# Changes to a minibinder for a CYTH domain-containing protein

The target is a CYTH domain-containing protein from an Acidobacteriota bacterium.

Target sequence: MAIETEIKLRVDDLEGLRRRLESLRGVLRAARHFEDNYVFDFPDGSTRSRGCLVRIRNAGPKWLLTYKGPAFEAGPFKTREELETELGDGRAALEILCRIGMLLWFRYQKYREEYGVALDGPPEDEVTVALDETPVGSFAELEGSETGIRRVARALGYGDGDFIRDSYYMLYARACRERGESVSHMVFSSRG

Starting binder: NEERVEQLREALQEAKDNGNDDFPKVFFDFFQGFVKTPAYRAMSVDEKLELSEGLKKAFEAAQ

Modelled complex:
């Protein structure tokens, strides 16, 4: 059982942020790759109402099954229990969830690139910085200890006031509302 | 499969007309019947995901 702590940052200049990560001696952990995410729930929404998430993710050559528990306490950081395992056959897993009566609730796509950033701090404060390109904008996710996250965010030019707890679903739904569009899935254009 | 989505809509409407508000059970019974069929087993994963979207919308509209 693992506990994850993270925040999102909105990024106006993704290439500039990439250069900043490199200047801070960030170590590339995952090259830019496509992620296709399938979030499932039961028809009555019971997984969401319990504050939980069940997701199958295709990330490059890998397929991952993820459970996230309810977010701990309020505050700028989002902290949740996370269980994750690699799947031998992700499409079979999609079918398994369908067969037991779960429904595809939200599909979202992004391109992700990941860095490890330590800033000469102790190993327990190393932060994973993910650079995300999504249909509704560019974001960074910082995952690590609260201390590490604040230190790395500050080095990247961000403060606590910039921290976003919202899920991609909430960000997408807000963008839809602002554009006068119905909420569906956050996916790139199939021919774009 | 639009026919299956319409069948779910009909089942939910019949339940509502009879004063049965247990829509999750109506869905479960409907789906357990369908998942056993050769037609369902012949569907690709992509077809099952598309059906899932239609069933979700029908379920949400009934509430």
């Amino acid at each position: 059982m693992a506990i994850e702590t993270e925040i999102k940052l909105r990024v106006d200049d993704l290439e500039g942020l990439r250069r900043r990560l490199e200047s801070l001696r960030g170590v590339l952990r995952a090259a830019r790759h496509f992620e296709d995410n399938y979030v499932f729930d039961f028809p009555d929404g019971s997984t969401r109402s319990r504050g939980c998430l069940v997701r199958i993710r295709n990330a490059g050559p890998k397929w991952l099954l993820t459970y996230k528990g309810p977010a701990f306490e309020a505050g700028p950081f989002k902290t949740r229990e996370e269980l994750e395992t690699e799947l031998g056959d992700g499409r079979a897993a999609l079918e398994i969830l369908c067969r037991i009566g779960m429904l595809l609730w939200f599909r979202y796509q992004k391109y992700r690139e990941e860095y490890g950033v330590a800033l000469d701090g102790p190993p327990e404060d190393e932060v994973t910085v993910a650079l995300d390109e999504t249909p509704v904008g560019s974001f960074a996710e910082l995952e690590g200890s609260e201390t590490g996250i604040r230190r790395v965010a500050r080095a990247l030019g961000y403060g606590d006031g910039d921290f976003i707890r919202d899920s991609y679903y909430m960000l997408y739904a807000r963008a839809c509302r602002e554009r006068g569009e119905s909420v569906s899935h956050m996916v790139f254009s199939s021919r774009g | 499969n639009e026919e299956r989505v319409e069948q779910l809509r009909e089942a939910l409407q019949e339940a509502k007309d009879n004063g049965n508000d247990d829509f999750p059970k109506v869905f479960f019974d409907f789906f357990q019947g369908f998942v056993k069929t050769p037609a369902y087993r012949a569907m690709s994963v992509d077809e099952k995901l598309e059906l899932s979207e239609g069933l979700k919308k029908a379920f949400e509209a009934a509430q």

All structures and binding effects described here, however plausible, are computed and have not been measured.

## The target's strands and the loop around P43

Binding after L49→F is predicted to fall sharply relative to the reference, meaning the best design so far, here the starting one. L49, in binder helix 4, rests on target strand residues Y38 and F40. With phenylalanine, no reliable bound structure emerges, perhaps because the rigid ring fits poorly in this setting. The change is discarded.

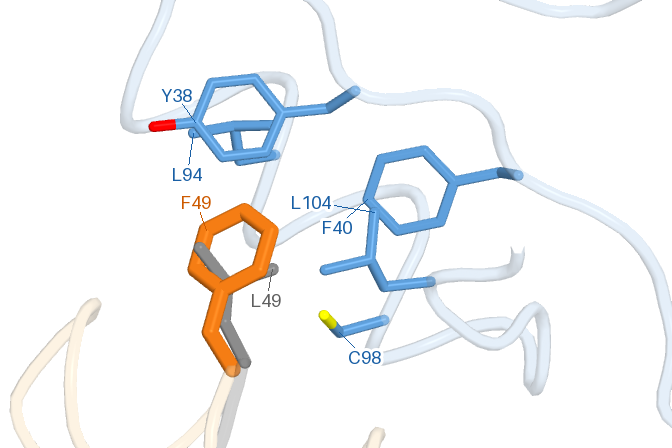
L49→F laid onto the earlier pose near target Y38, F40 and L104, with the old side chain gray, the new one orange and target residues blue. Throughout, dashed lines are the polar contacts of just the one model drawn; a bond that most other predictions lack is treated as absent in the text.

For the F28→Y variant, the modelled interface binds better, and it becomes the reference. F28, in binder helix 2, has no consistent partner, whereas tyrosine lies against target P43, a plausible benefit since aromatic rings stack well on proline. Binder L49 also gains contact with target L104.

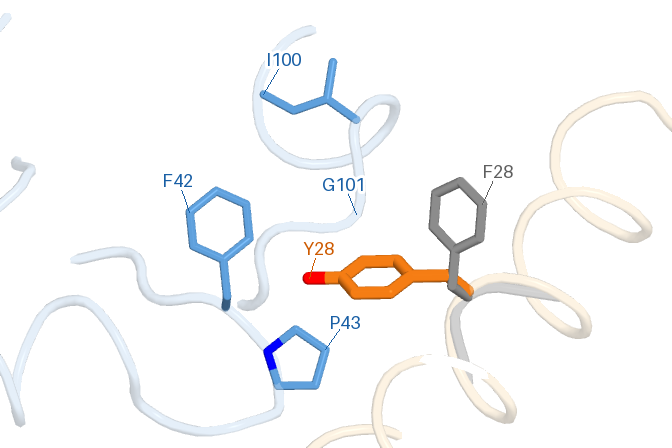
F28→Y beside target F42, P43 and G101.

With F27→Y/Y40→R/D46→N, the binder is predicted to engage the target far less readily. In the reference, binder F27 covers target P43 and L103, binder Y40 leans on target R99, and binder D46 forms a salt bridge with target R91. The variant cannot be placed with confidence. A hydroxyl on a nonpolar patch, an arginine near another arginine and a lost charge pair could each contribute, and none is kept.

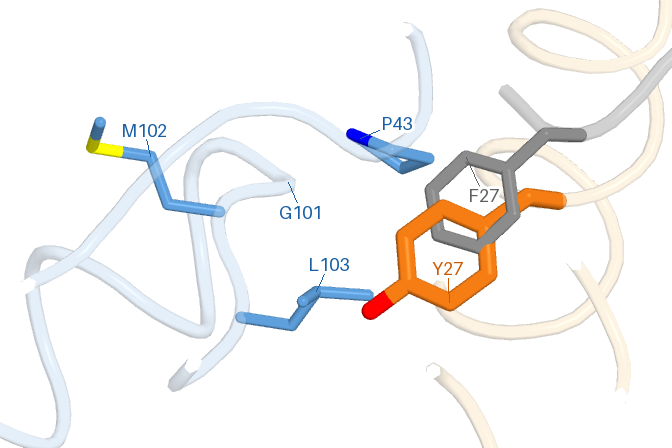
F27→Y near target P43, G101 and L103.

L49→F, now on the Y28 background, is a large predicted loss for binding. The leucine here touches target Y38, F40 and L104, and replacing it again leaves no dependable pose. Tyrosine at binder position 28 thus appears insufficient to accommodate the ring, and L49 stays.

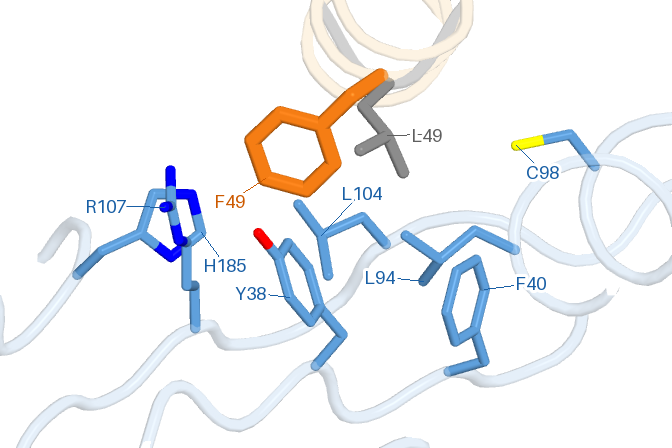
L49→F laid onto the earlier pose among target Y38, F40, L94 and L104.

## Along binder helix 4

E53→S gives a binder likely on par with the reference in predicted binding, and is not adopted. E53 both lies against target H185 and hydrogen-bonds to it; serine keeps only the bond. Elsewhere, binder L49 reaches target L94 and binder E60 pairs with target R48, while binder S52 loses its packing on target L103. These shifts may cancel out.

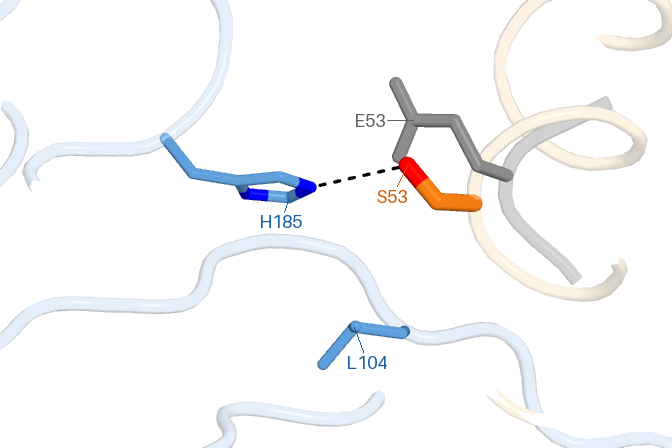
E53→S beside target H185 and L104.

V45→S is expected to weaken binding greatly. Binder V45 sits against L94 on a target helix, and the serine variant has no convincing bound arrangement. A small polar group probably covers that leucine poorly, so valine is retained.

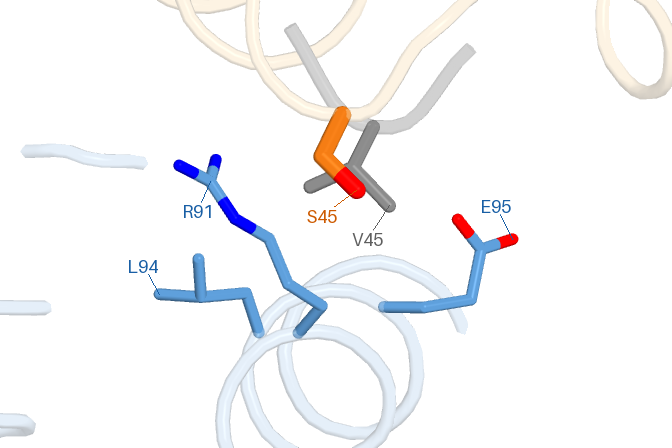
V45→S facing target R91, L94 and E95.

Binding after L55→N is predicted to be reduced, and the change is dropped. Either residue only grazes target L103, but binder V35 loses contact with target R99. The effect may be indirect: asparagine favors helices less than leucine and could disturb the binder's own packing.

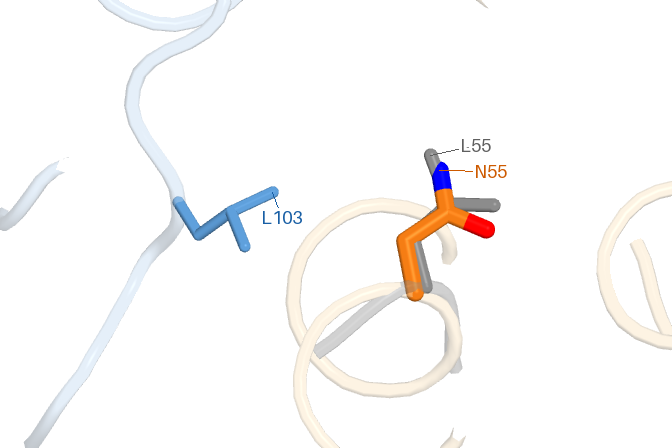
L55→N near target L103.

## Binder helices 2 and 3

For the Y28→V variant, computed binding is much better, making it the new reference. Valine keeps the contact with target P43 and adds target D44. Binder F31 moves from target C98 and R99 to P43 and L103, while binder Y40 shifts from target R99 to C98. The gain may owe more to this reseating, which puts F31 on a nonpolar patch, than to the valine itself.

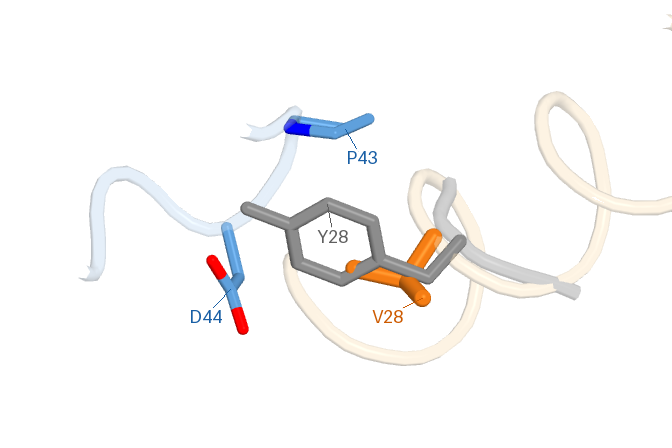
Y28→V beside target P43 and D44, with the old binder laid onto the new pose.

Carrying F31→H, the binder is predicted to bind much less readily, so F31 stays. Phenylalanine spans target P43, G101 and L103. Histidine keeps G101 but leaves the other two, hydrogen-bonding instead to the target backbone at C98 and R99. Binder V28 also loses target P43 and D44. The new polar bonds apparently cannot replace the hydrophobic cover.

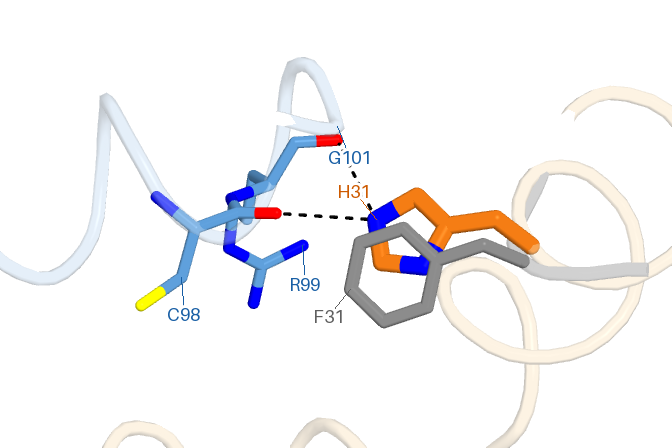
F31→H near target C98, R99 and G101, with the old binder laid onto the new pose.

Q32→M is neutral for predicted binding and is not carried forward. Binder Q32 has no lasting partner in this reference, while methionine settles against target G101. That added contact seems too modest to matter.

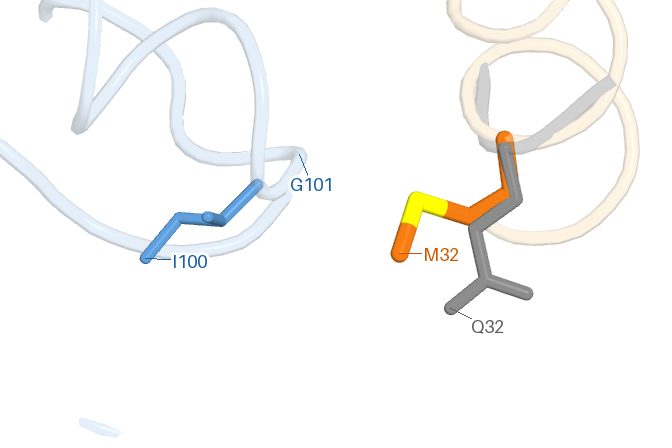
Q32→M beside target I100 and G101.

R41→K, in binder helix 3, likely matches the reference in modelled affinity. Both side chains lie along target R99, and both are long and positively charged, which may explain the tolerance. Arginine remains.

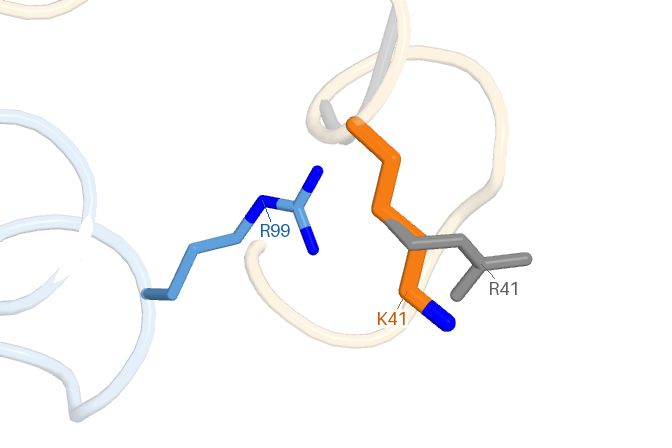
R41→K alongside target R99.

V28→I is expected to weaken binding substantially and is discarded. Isoleucine touches target P43 and D44 just as valine does, so the contacts do not explain the result. Bulk alone is a doubtful cause, since the larger tyrosine outperformed phenylalanine here.

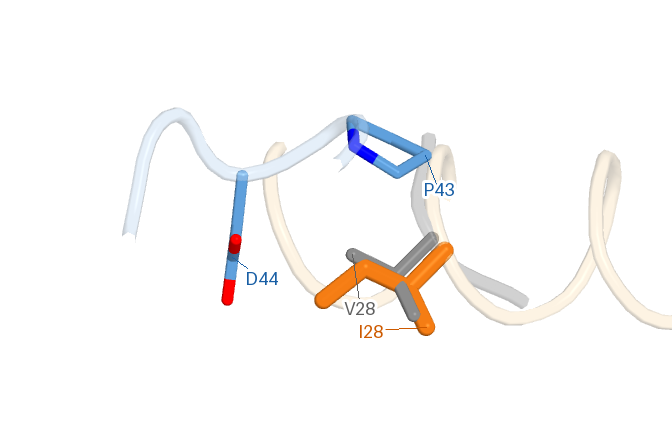
V28→I against target P43 and D44.

## Binder helix 4 and the target's helix and strands

Binding after K56→Y is predicted to be essentially unchanged, and lysine stays. Binder K56 hydrogen-bonds to the backbone of target W105. Tyrosine bonds instead to the backbone of target F42 and lies across L103, L104 and W105, apparently an even trade.

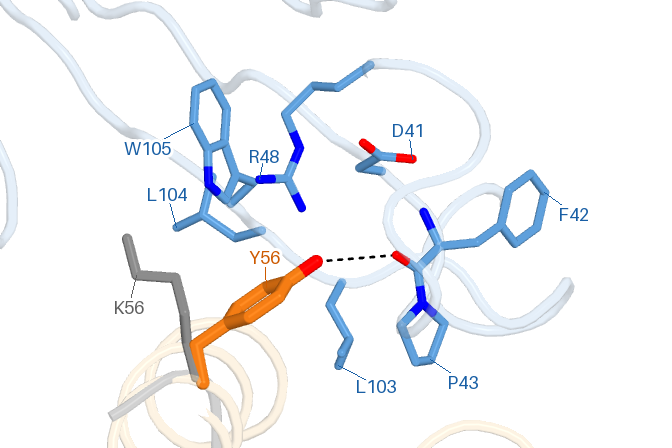
K56→Y among target F42, L103, L104 and W105.

For the P24→Y/V45→I/D46→E variant, the modelled interface binds far worse. Binder position 24 still meets target D44, and position 45 still meets target L94 and E95. Glutamate, however, fails to keep the salt bridge that binder D46 makes with target R91. That loss is a plausible cause but cannot be separated from the other changes, and all three are dropped.

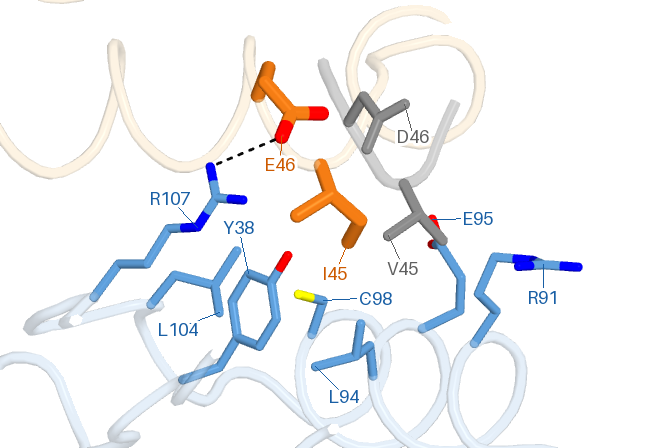
V45→I and D46→E near target R91, L94 and E95.

Given V45→F, the binder is predicted to bind far less readily, so valine stays. Binder V45 fits against target L94 and E95, whereas phenylalanine yields no trustworthy complex. Together with the serine result, this suggests a site that needs a nonpolar side chain of limited size.

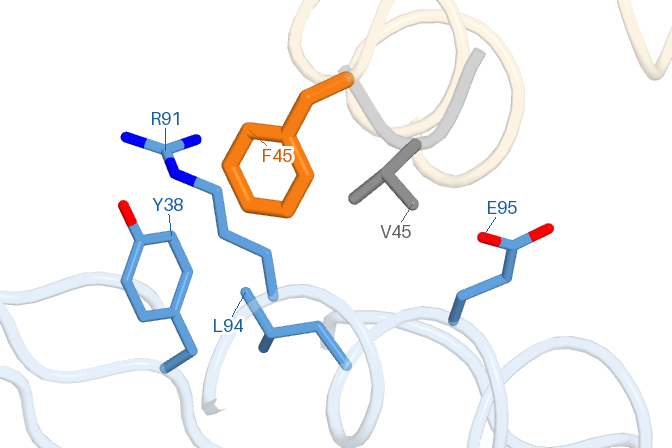
V45→F near target Y38, L94 and E95.

V28→Y/L49→F/S52→H is a predicted gain for binding, and all three changes enter the reference. Binder Y28 lies on target F42 and D44, giving up P43. Binder F49 keeps leucine's contacts with target Y38, F40 and L104 and adds L94. Like serine, binder H52 touches target L103 and hydrogen-bonds to the L104 backbone, though it no longer packs against L104. Binder Q32 also gains a hydrogen bond to the backbone of target G101.

This sequence differs only by S52→H from the poorly performing variant that combined Y28 with F49. Histidine therefore seems to make the ring at 49 acceptable, although the contacts do not show how, and its value without F49 is untested.

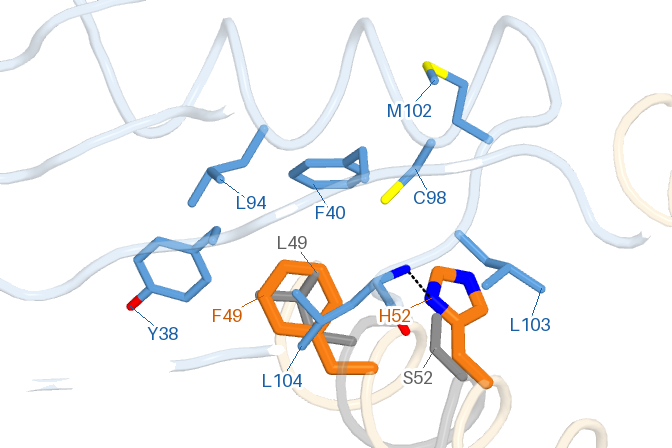
L49→F and S52→H among target Y38, F40, L94, L103 and L104.

## The target's nonpolar patches

F31→M leaves a binder likely level with the reference in predicted binding, and is not adopted. Methionine holds target P43 and L103 but not G101, with which binder Q32 and V35 also lose contact. Binder F49 picks up target C98. Set beside histidine, this suggests that hydrophobic cover matters more at position 31 than a ring does.

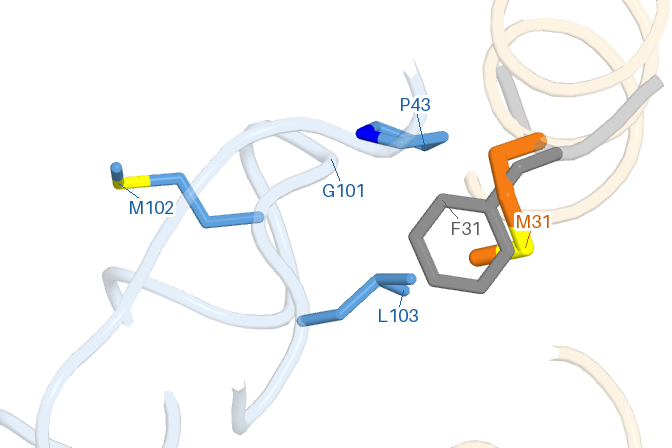
F31→M near target P43, G101 and L103.

F49→Y is expected to weaken binding severely and is discarded. Binder F49 nestles among target Y38, F40, L94 and L104, but the tyrosine variant finds no credible pose. The added hydroxyl may be crowded or lack a partner in this largely nonpolar pocket.

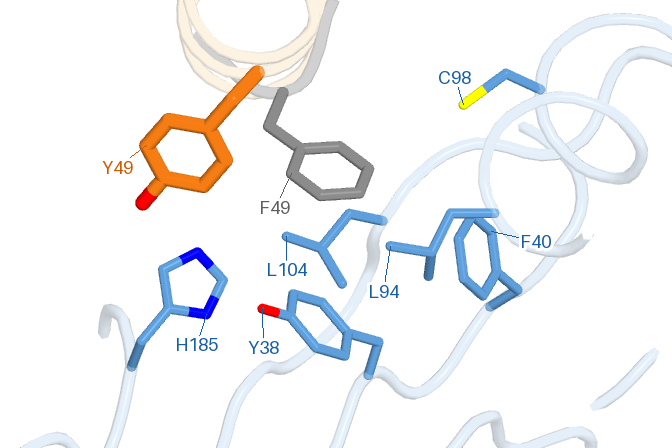
F49→Y laid onto the earlier pose among target Y38, F40, L94 and L104.

## The interface as a whole

The best design carries F28→Y/L49→F/S52→H relative to the start. It has a confidently modelled interface and is predicted to bind far better than the starting binder.

Best design: NEERVEQLREALQEAKDNGNDDFPKVFYDFFQGFVKTPAYRAMSVDEKFELHEGLKKAFEAAQ

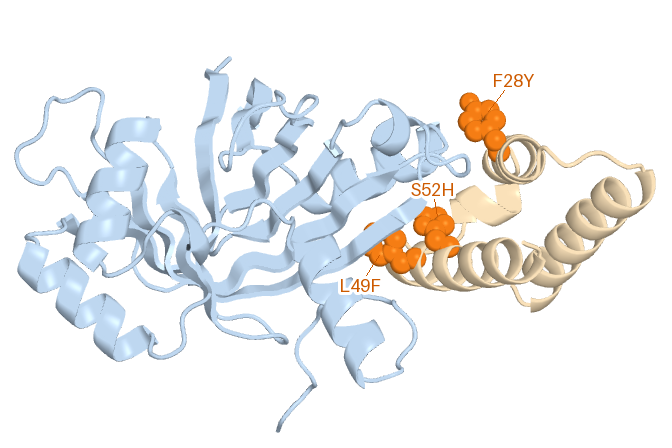
The whole final complex, with the target pale blue, the binder pale orange and side chains that differ from the start as orange spheres.

The predictions favor hydrophobic cover of two target regions. The patch around P43 and L103 takes binder F27 and either phenylalanine or methionine at 31. The surface formed by target Y38, F40, L94 and L104 takes a compact valine at binder 45 and, at 49, leucine or a phenylalanine accompanied by H52. Binder position 28, facing the target's F42–D44 loop, depends on context: valine does best with L49 and S52, while tyrosine serves in the best design.

Around these regions, the favored design keeps salt bridges from binder D46 and K48 to target R91 and E95, and hydrogen bonds from binder H52 and K56 to the target backbone at L104 and W105. Binder positions 32, 41, 53 and 56 tolerate the alternatives tried. The predictions argue against histidine at binder 31, isoleucine at 28, serine or phenylalanine at 45, asparagine at 55, and, at 49, tyrosine or a phenylalanine left with S52.